# Nanobody variants against a bacterial plasmid stabilization system protein

The target, a bacterial plasmid stabilization system protein, has the sequence: MNVKKVLVLKEAAMDLEEGRLFYDRKEKGIGDYFFNCLISDLESIKLYAGVHSKRFGFYRILSKRFPFAIYYEIDKEIARVIAILDMRRDPAWIRGKLSVRKIT

The binder, a nanobody (VHH), starts from the sequence: EVQLVESGGGLVKPGGSLRLSCAASGFTSDNYSSFWFRQAPGKEREFVSAIRSNGKINYADSVKGRFTISRDNAKNSLYLQMNSLRAEDTAVYYCVTVEIEDGTLEFYWGQGTLVTVSS

Computed backbone of the complex, before any changes:
Amino acid sequence: MNVKKVLVLKEAAMDLEEGRLFYDRKEKGIGDYFFNCLISDLESIKLYAGVHSKRFGFYRILSKRFPFAIYYEIDKEIARVIAILDMRRDPAWIRGKLSVRKIT
Amino acid sequence: EVQLVESGGGLVKPGGSLRLSCAASGFTSDNYSSFWFRQAPGKEREFVSAIRSNGKINYADSVKGRFTISRDNAKNSLYLQMNSLRAEDTAVYYCVTVEIEDGTLEFYWGQGTLVTVSS
């Protein structure tokens, strides 16, 4: 499936920034590395949209370098990223986050 | 809608230099981050360099000191000056822009430009 646009919704963009700050607090410079790796993961959606398995009703991508998952849906030719969450969090917490954001 | 066109690729000998350009059109704001990625045949796409919307610049360790990213906002153009080129720099180079609109990130990408570093 070929998407023409990847859109990271506001809440997911905030997730990305929160992750950057979290890693930057652990060690200066790791926040930028996290961000750039996640941008690469997000950019890959243009090539592989729709082939990923689903979790909690959304397509899920596992980041190549960080224990984070990217959750997206496809609307026509647009991949809409609704969450970028730490996989180490309790599954119930993740499900709760996604349930709140499912309402558009 | 933002459109991106990369240029400046070509064949160059090891130790040589190239300057890549990415011409952008359709921007309506200055609030965007710009990236270079590259992909060698049979390899995963990898990060090369970025200029973020706040002006912060990043480089992959493999290119730090040899590559320089710059942006001319008046011309909506992104550049990558590549010096001291090595065979492992051979790849298709991609320009990617992430525009920030009302807290949302929109990704735009070009078709790529081929850089070949060979004796």

Residues are numbered sequentially along each chain, without an antibody numbering scheme. The site on the target combines a strand, Lys5 to Val8, with a helical surface that includes Asp32, Phe35, Asn36, Ile39, Ser40, Leu42 and Glu43. The binder's CDR3 pairs with the strand through backbone hydrogen bonds, while CDR1, CDR2 and several framework residues meet the helical surface. All structures and effects on binding described here are computed predictions, not laboratory measurements.

## Arg52 to Tyr

In the binder's CDR2, Arg52 forms a salt bridge with target Asp32, rests against target Phe35 and lies near the like-charged Arg20. Tyrosine here is expected to make little difference, so the starting design remains the running best.

The ring keeps the Phe35 contact and hydrogen-bonds to target Asn36, but binder Asn58 loses its own bond to that residue, and binder Lys56 stops packing against Asp32. Gains and losses may cancel.

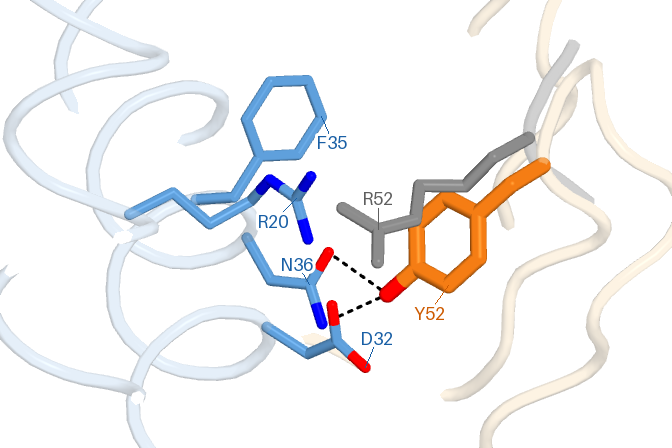
Arg52 (gray) to Tyr (orange), with target Arg20, Asp32, Phe35 and Asn36 in blue. Throughout, dashed lines are the polar contacts of just the one model drawn; the text follows the consensus of the predictions, so the two can differ.

## Phe107 to Leu

Phe107, in CDR3, pairs its backbone with target Val6 and sets its ring among Val6, Val8, Ile39, Leu42 and Glu43. The replacement with leucine is expected to help, and this design becomes the running best.

Leu107 retains the backbone bond and the contacts with Ile39 and Leu42. Nearby, binder Tyr108 now meets target Lys5, and binder Trp109 meets Glu43. Although leucine touches less of the target, its smaller size may let this stretch settle more comfortably.

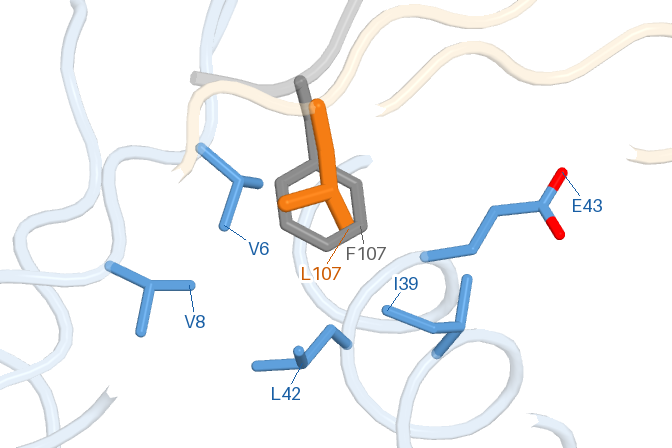
Phe107 to Leu, among target Val6, Val8, Ile39, Leu42 and Glu43.

## Leu105 to Asp

Binder Leu105 makes the other CDR3 backbone bond, to target Val8, and contacts Val8 and Ala13. Aspartate is expected to hurt severely and is not kept.

The binder can no longer be placed reliably, so no new contacts can be described. A likely cause is the cost of stripping water from a carboxylate to press it against a nonpolar patch.

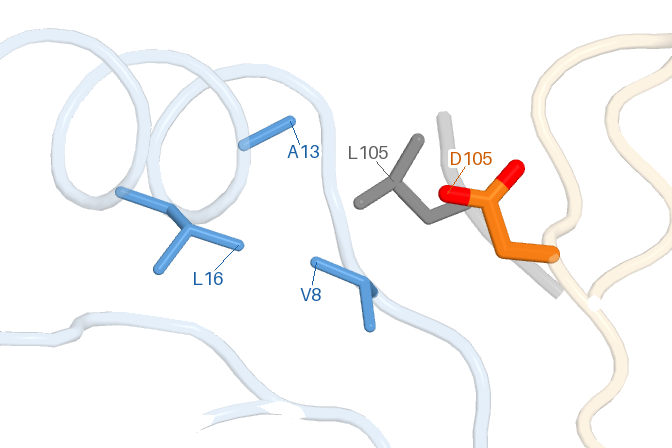
Leu105 to Asp, beside target Val8, Ala13 and Leu16.

## Gly103 to Phe

Gly103 of CDR3 only grazes target Lys10 and Ala13. Placing phenylalanine here is expected to hurt, and the running best keeps its glycine.

The ring does lie against Lys10, so the contacts alone do not explain the loss. A bulky hydrophobic group may be poorly accommodated at this edge of the interface.

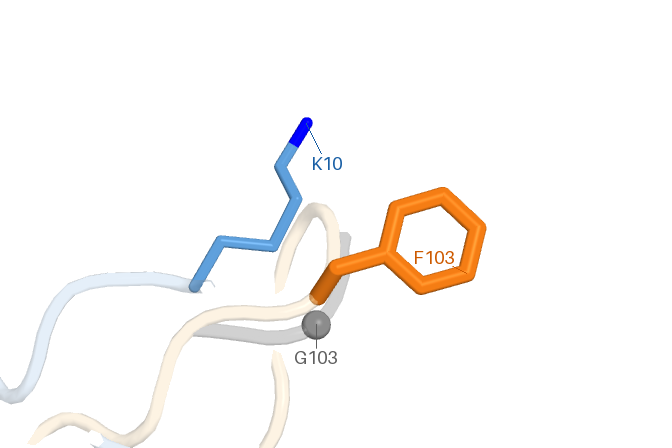
Gly103 to Phe, next to target Lys10.

## Leu107 to Tyr

Binder Leu107, which bonds to the backbone of target Val6 and touches Ile39 and Leu42, becomes tyrosine. Relative to the running best, this is expected to hurt.

Tyr107 reaches Val6, Leu42 and Glu43, but lacks both the backbone bond and the Ile39 contact. The larger, more polar side chain probably shifts CDR3 away from its strand pairing.

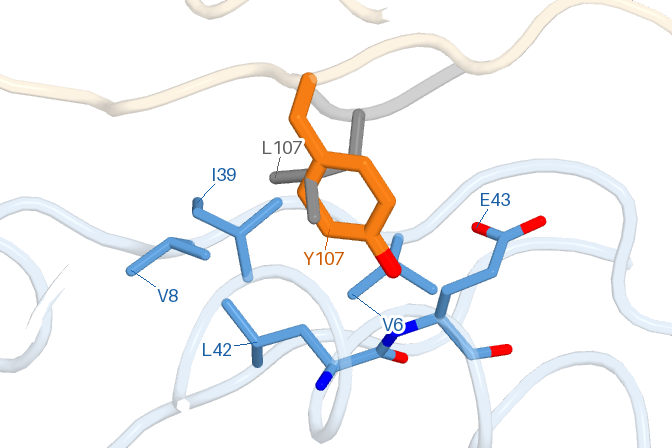
Leu107 to Tyr, with target Val6, Val8, Ile39, Leu42 and Glu43.

## Leu107 to Trp

Tryptophan takes the place of the same leucine, beside target Val6, Ile39 and Leu42. The replacement is expected to hurt greatly, and Leu107 stays.

No dependable arrangement of the complex emerges. Since phenylalanine and tyrosine also fare worse than leucine, the indole plausibly exceeds the space available.

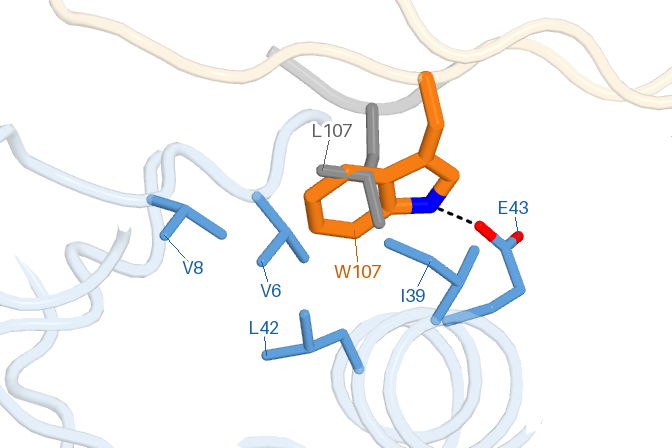
Leu107 to Trp, with target Val6, Val8, Ile39, Leu42 and Glu43.

## Gly103 to Asp

This design puts aspartate at binder Gly103, which lies just within reach of target Lys10 and Ala13. Binding is expected to stay about the same, and the running best stands.

Asp103 contacts Lys10 and forms a salt bridge with it. Such peripheral pairs often yield little, perhaps because water already solvates both charges well.

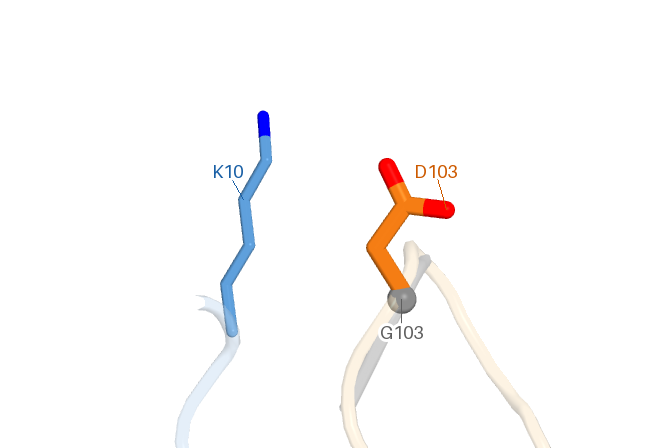
Gly103 to Asp, next to target Lys10.

## Val98 to Trp

Val98, near the beginning of CDR3, sits against target Ile39. Tryptophan at this position is expected to hurt badly, so valine is retained.

The prediction gives no trustworthy binding geometry. Valine probably occupies a confined space, where a much larger side chain would hold the two surfaces apart.

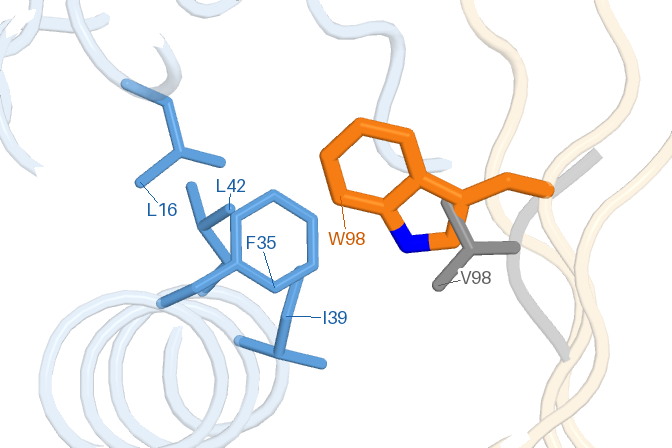
Val98 to Trp, near target Leu16, Phe35, Ile39 and Leu42.

## Arg52 to Tyr, with Leu107 present

In the running best, binder Arg52 forms a salt bridge with target Asp32, touches Phe35 and hydrogen-bonds to Asn36. On this background tyrosine is expected to help, and the design carrying Tyr52 and Leu107 becomes the running best.

Tyr52 gives up the salt bridge but lies against both Asp32 and Phe35 while keeping the bond to Asn36. The binder's Lys56 packing and Asn58 bond, lost in the earlier tyrosine design, had already disappeared with Leu107. The same replacement may therefore cost less here.

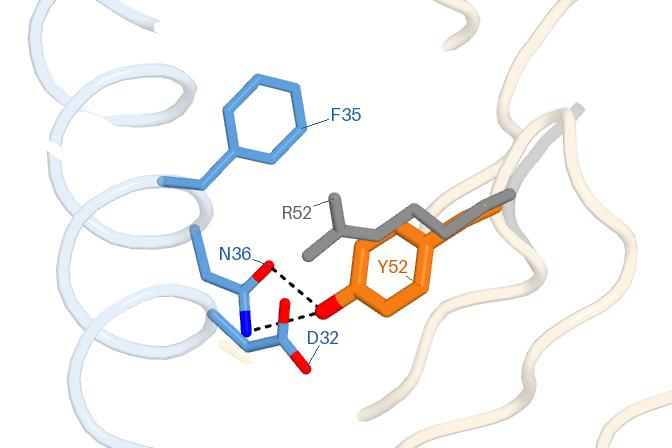
Arg52 to Tyr, facing target Asp32, Phe35 and Asn36.

## Phe35 to Met

The binder's Phe35, in CDR1, contacts the target's own Phe35 and Ile39. Methionine is expected to help, and it joins Tyr52 and Leu107 in the running best.

Met35 keeps both contacts and adds target Asn36, suggesting that a flexible chain follows the helix better than a rigid ring. The binder's framework also adjusts: Arg45 trades its salt bridge with target Glu43 for a hydrogen bond to Ser44, while Trp109 leaves target Val6, reaches Ile39 and hydrogen-bonds to Glu43.

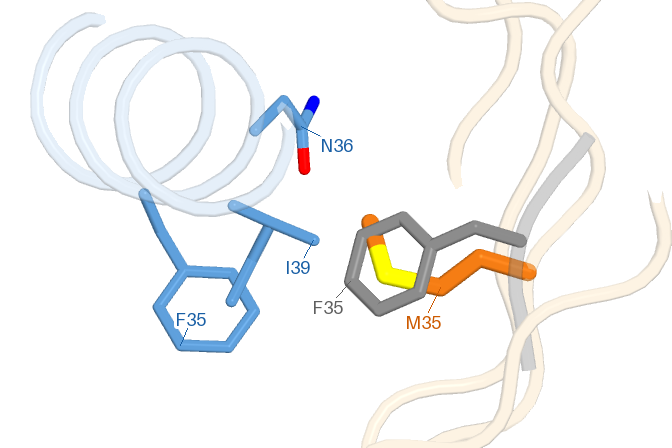
Binder Phe35 to Met, facing target Phe35, Asn36 and Ile39.

## Leu107 to Gly

Glycine removes the side chain through which binder Leu107 touches target Ile39 and Leu42. This is expected to hurt sharply, leaving the running best unchanged.

The binder's position becomes uncertain. An unfilled hydrophobic space and a looser backbone are both plausible causes, so a residue here can apparently be too small as well as too large.

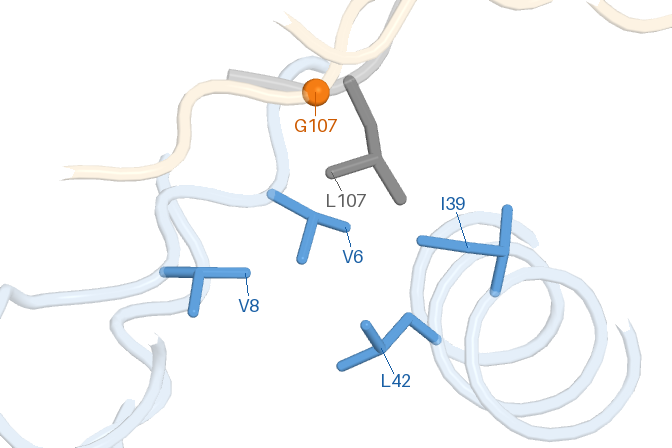
Leu107 to Gly, with target Val6, Val8, Ile39 and Leu42.

## Met35 to Asn

Binder Met35 spans target Phe35, Asn36 and Ile39. Exchanging it for asparagine is expected to hurt a great deal, and methionine stays.

Asn35 merely brushes Asn36. Although some contacts appear elsewhere, binder Glu44 loses its salt bridge to target Lys64, and binder Arg45 its hydrogen bonds to Ser40. The short polar amide seems unable to cover the helix's hydrophobic face.

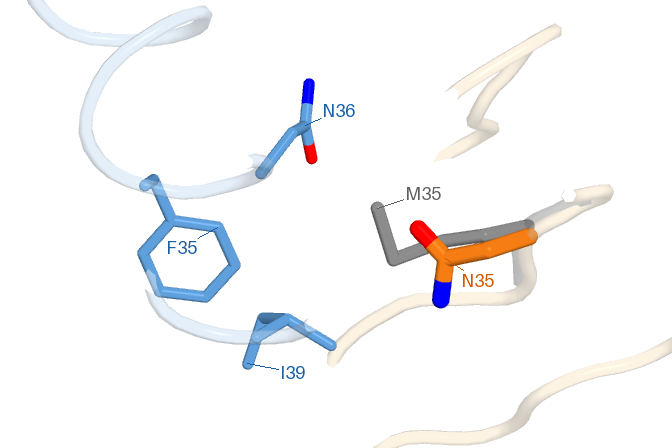
Met35 to Asn, facing target Phe35, Asn36 and Ile39.

## Tyr108 to Phe

Tyr108 of CDR3 has only marginal contact with target Lys5. Removing its hydroxyl to give phenylalanine is expected neither to help nor to hurt, and the replacement is not carried forward.

Phe108 has no consistent partner on the target, which suggests that this side chain contributes little.

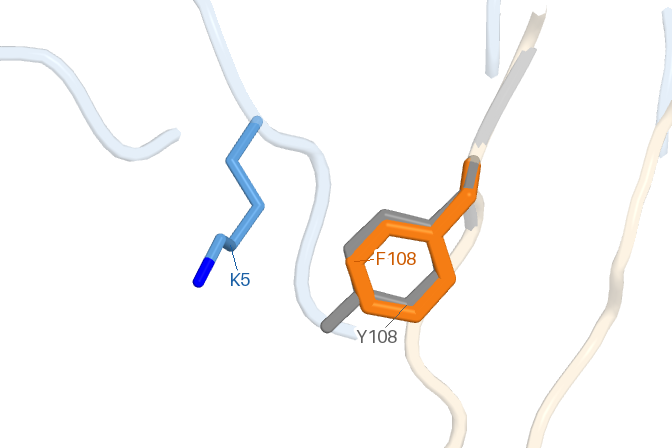
Tyr108 to Phe, near target Lys5.

## Gly103 to Gln

Glutamine replaces binder Gly103, still in glancing contact with target Lys10 and Ala13. No appreciable change is expected, and glycine remains.

Gln103 lies along Lys10 and hydrogen-bonds to it. As with aspartate, a polar contact at the rim appears to be tolerated without adding much.

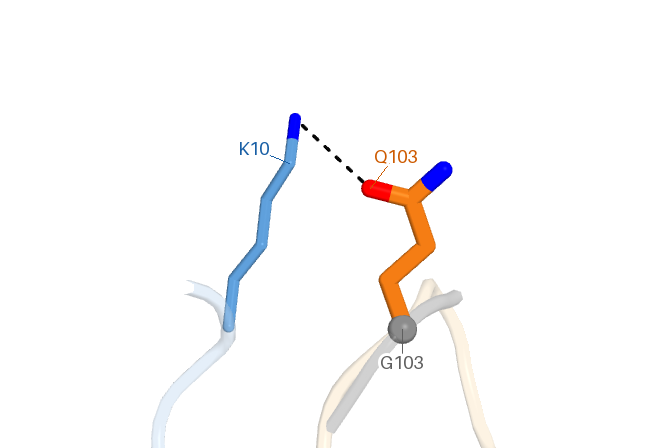
Gly103 to Gln, next to target Lys10.

## Tyr52 to Leu

Binder Tyr52 rests on target Asp32 and Phe35 and hydrogen-bonds to Asn36. Leucine in its place is expected to hurt severely, so the running best keeps tyrosine.

Leu52 holds only the Phe35 contact. Binder Met35 also loses target Asn36, and binder Arg45 loses its bonds to Ser40 while regaining the Glu43 salt bridge. Hydrophobicity alone seems insufficient for this partly polar patch.

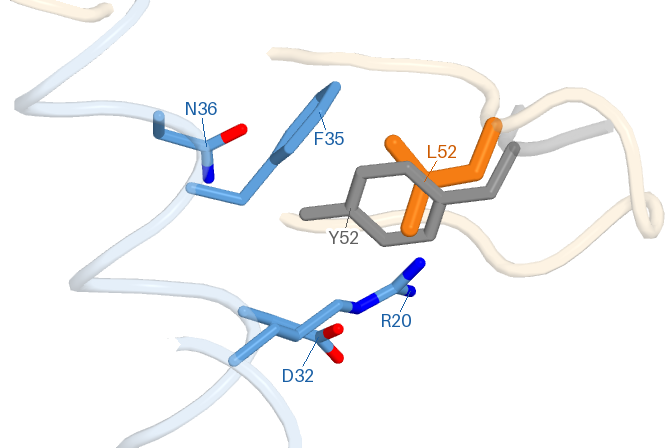
Tyr52 to Leu, with target Arg20, Asp32, Phe35 and Asn36.

## Tyr108 to Asp

Aspartate replaces binder Tyr108, which scarcely reaches target Lys5. The expected effect is about neutral, and the running best is retained.

Asp108 forms a salt bridge with Lys5, while binder Glu106 loses contact with target Leu7. Because Glu106 already pairs with Lys5 in the running best, a second acid may be redundant.

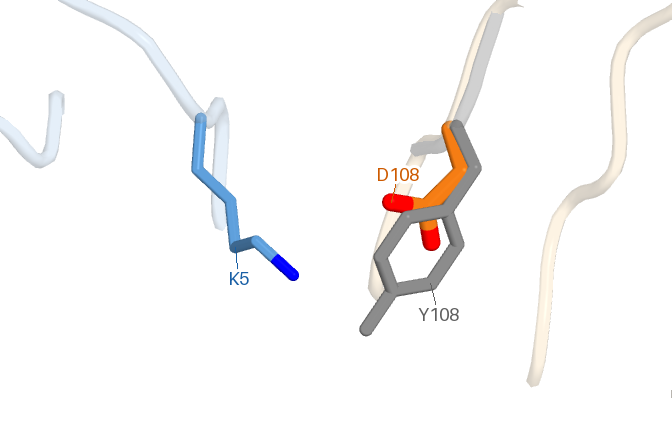
Tyr108 to Asp, near target Lys5.

## Phe35 to Met, Arg52 to Tyr and Phe107 to Leu together

The best design overall has the sequence: EVQLVESGGGLVKPGGSLRLSCAASGFTSDNYSSMWFRQAPGKEREFVSAIYSNGKINYADSVKGRFTISRDNAKNSLYLQMNSLRAEDTAVYYCVTVEIEDGTLELYWGQGTLVTVSS

Together, its three replacements are expected to help greatly relative to the start, and its interface is predicted with confidence.

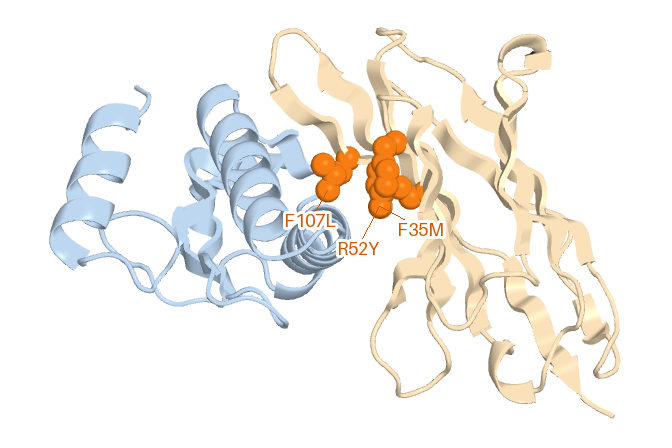
The whole final complex, with the target in pale blue, the binder in pale orange, and binder Met35, Tyr52 and Leu107 as orange spheres.

The predictions favor a binder whose CDR3 pairs with the target strand at Val6 and Val8 and presents moderately sized aliphatic side chains: Leu105 against target Val8 and Ala13, Leu107 against Ile39 and Leu42, and Val98 against Ile39. Along the helix, they favor a flexible hydrophobic residue at binder position 35 and, with Leu107 present, a tyrosine at 52 that both packs and hydrogen-bonds. Framework Phe37, Glu44, Arg45, Phe47 and Trp109 support this interface, although no design varies them.

The replacements to avoid are aromatic rings or glycine at binder position 107, tryptophan at 98, aspartate at 105, asparagine at 35, leucine at 52 and phenylalanine at 103. Extra polar contacts from positions 103 and 108 to the target's peripheral lysines are tolerated, but bring no predicted gain.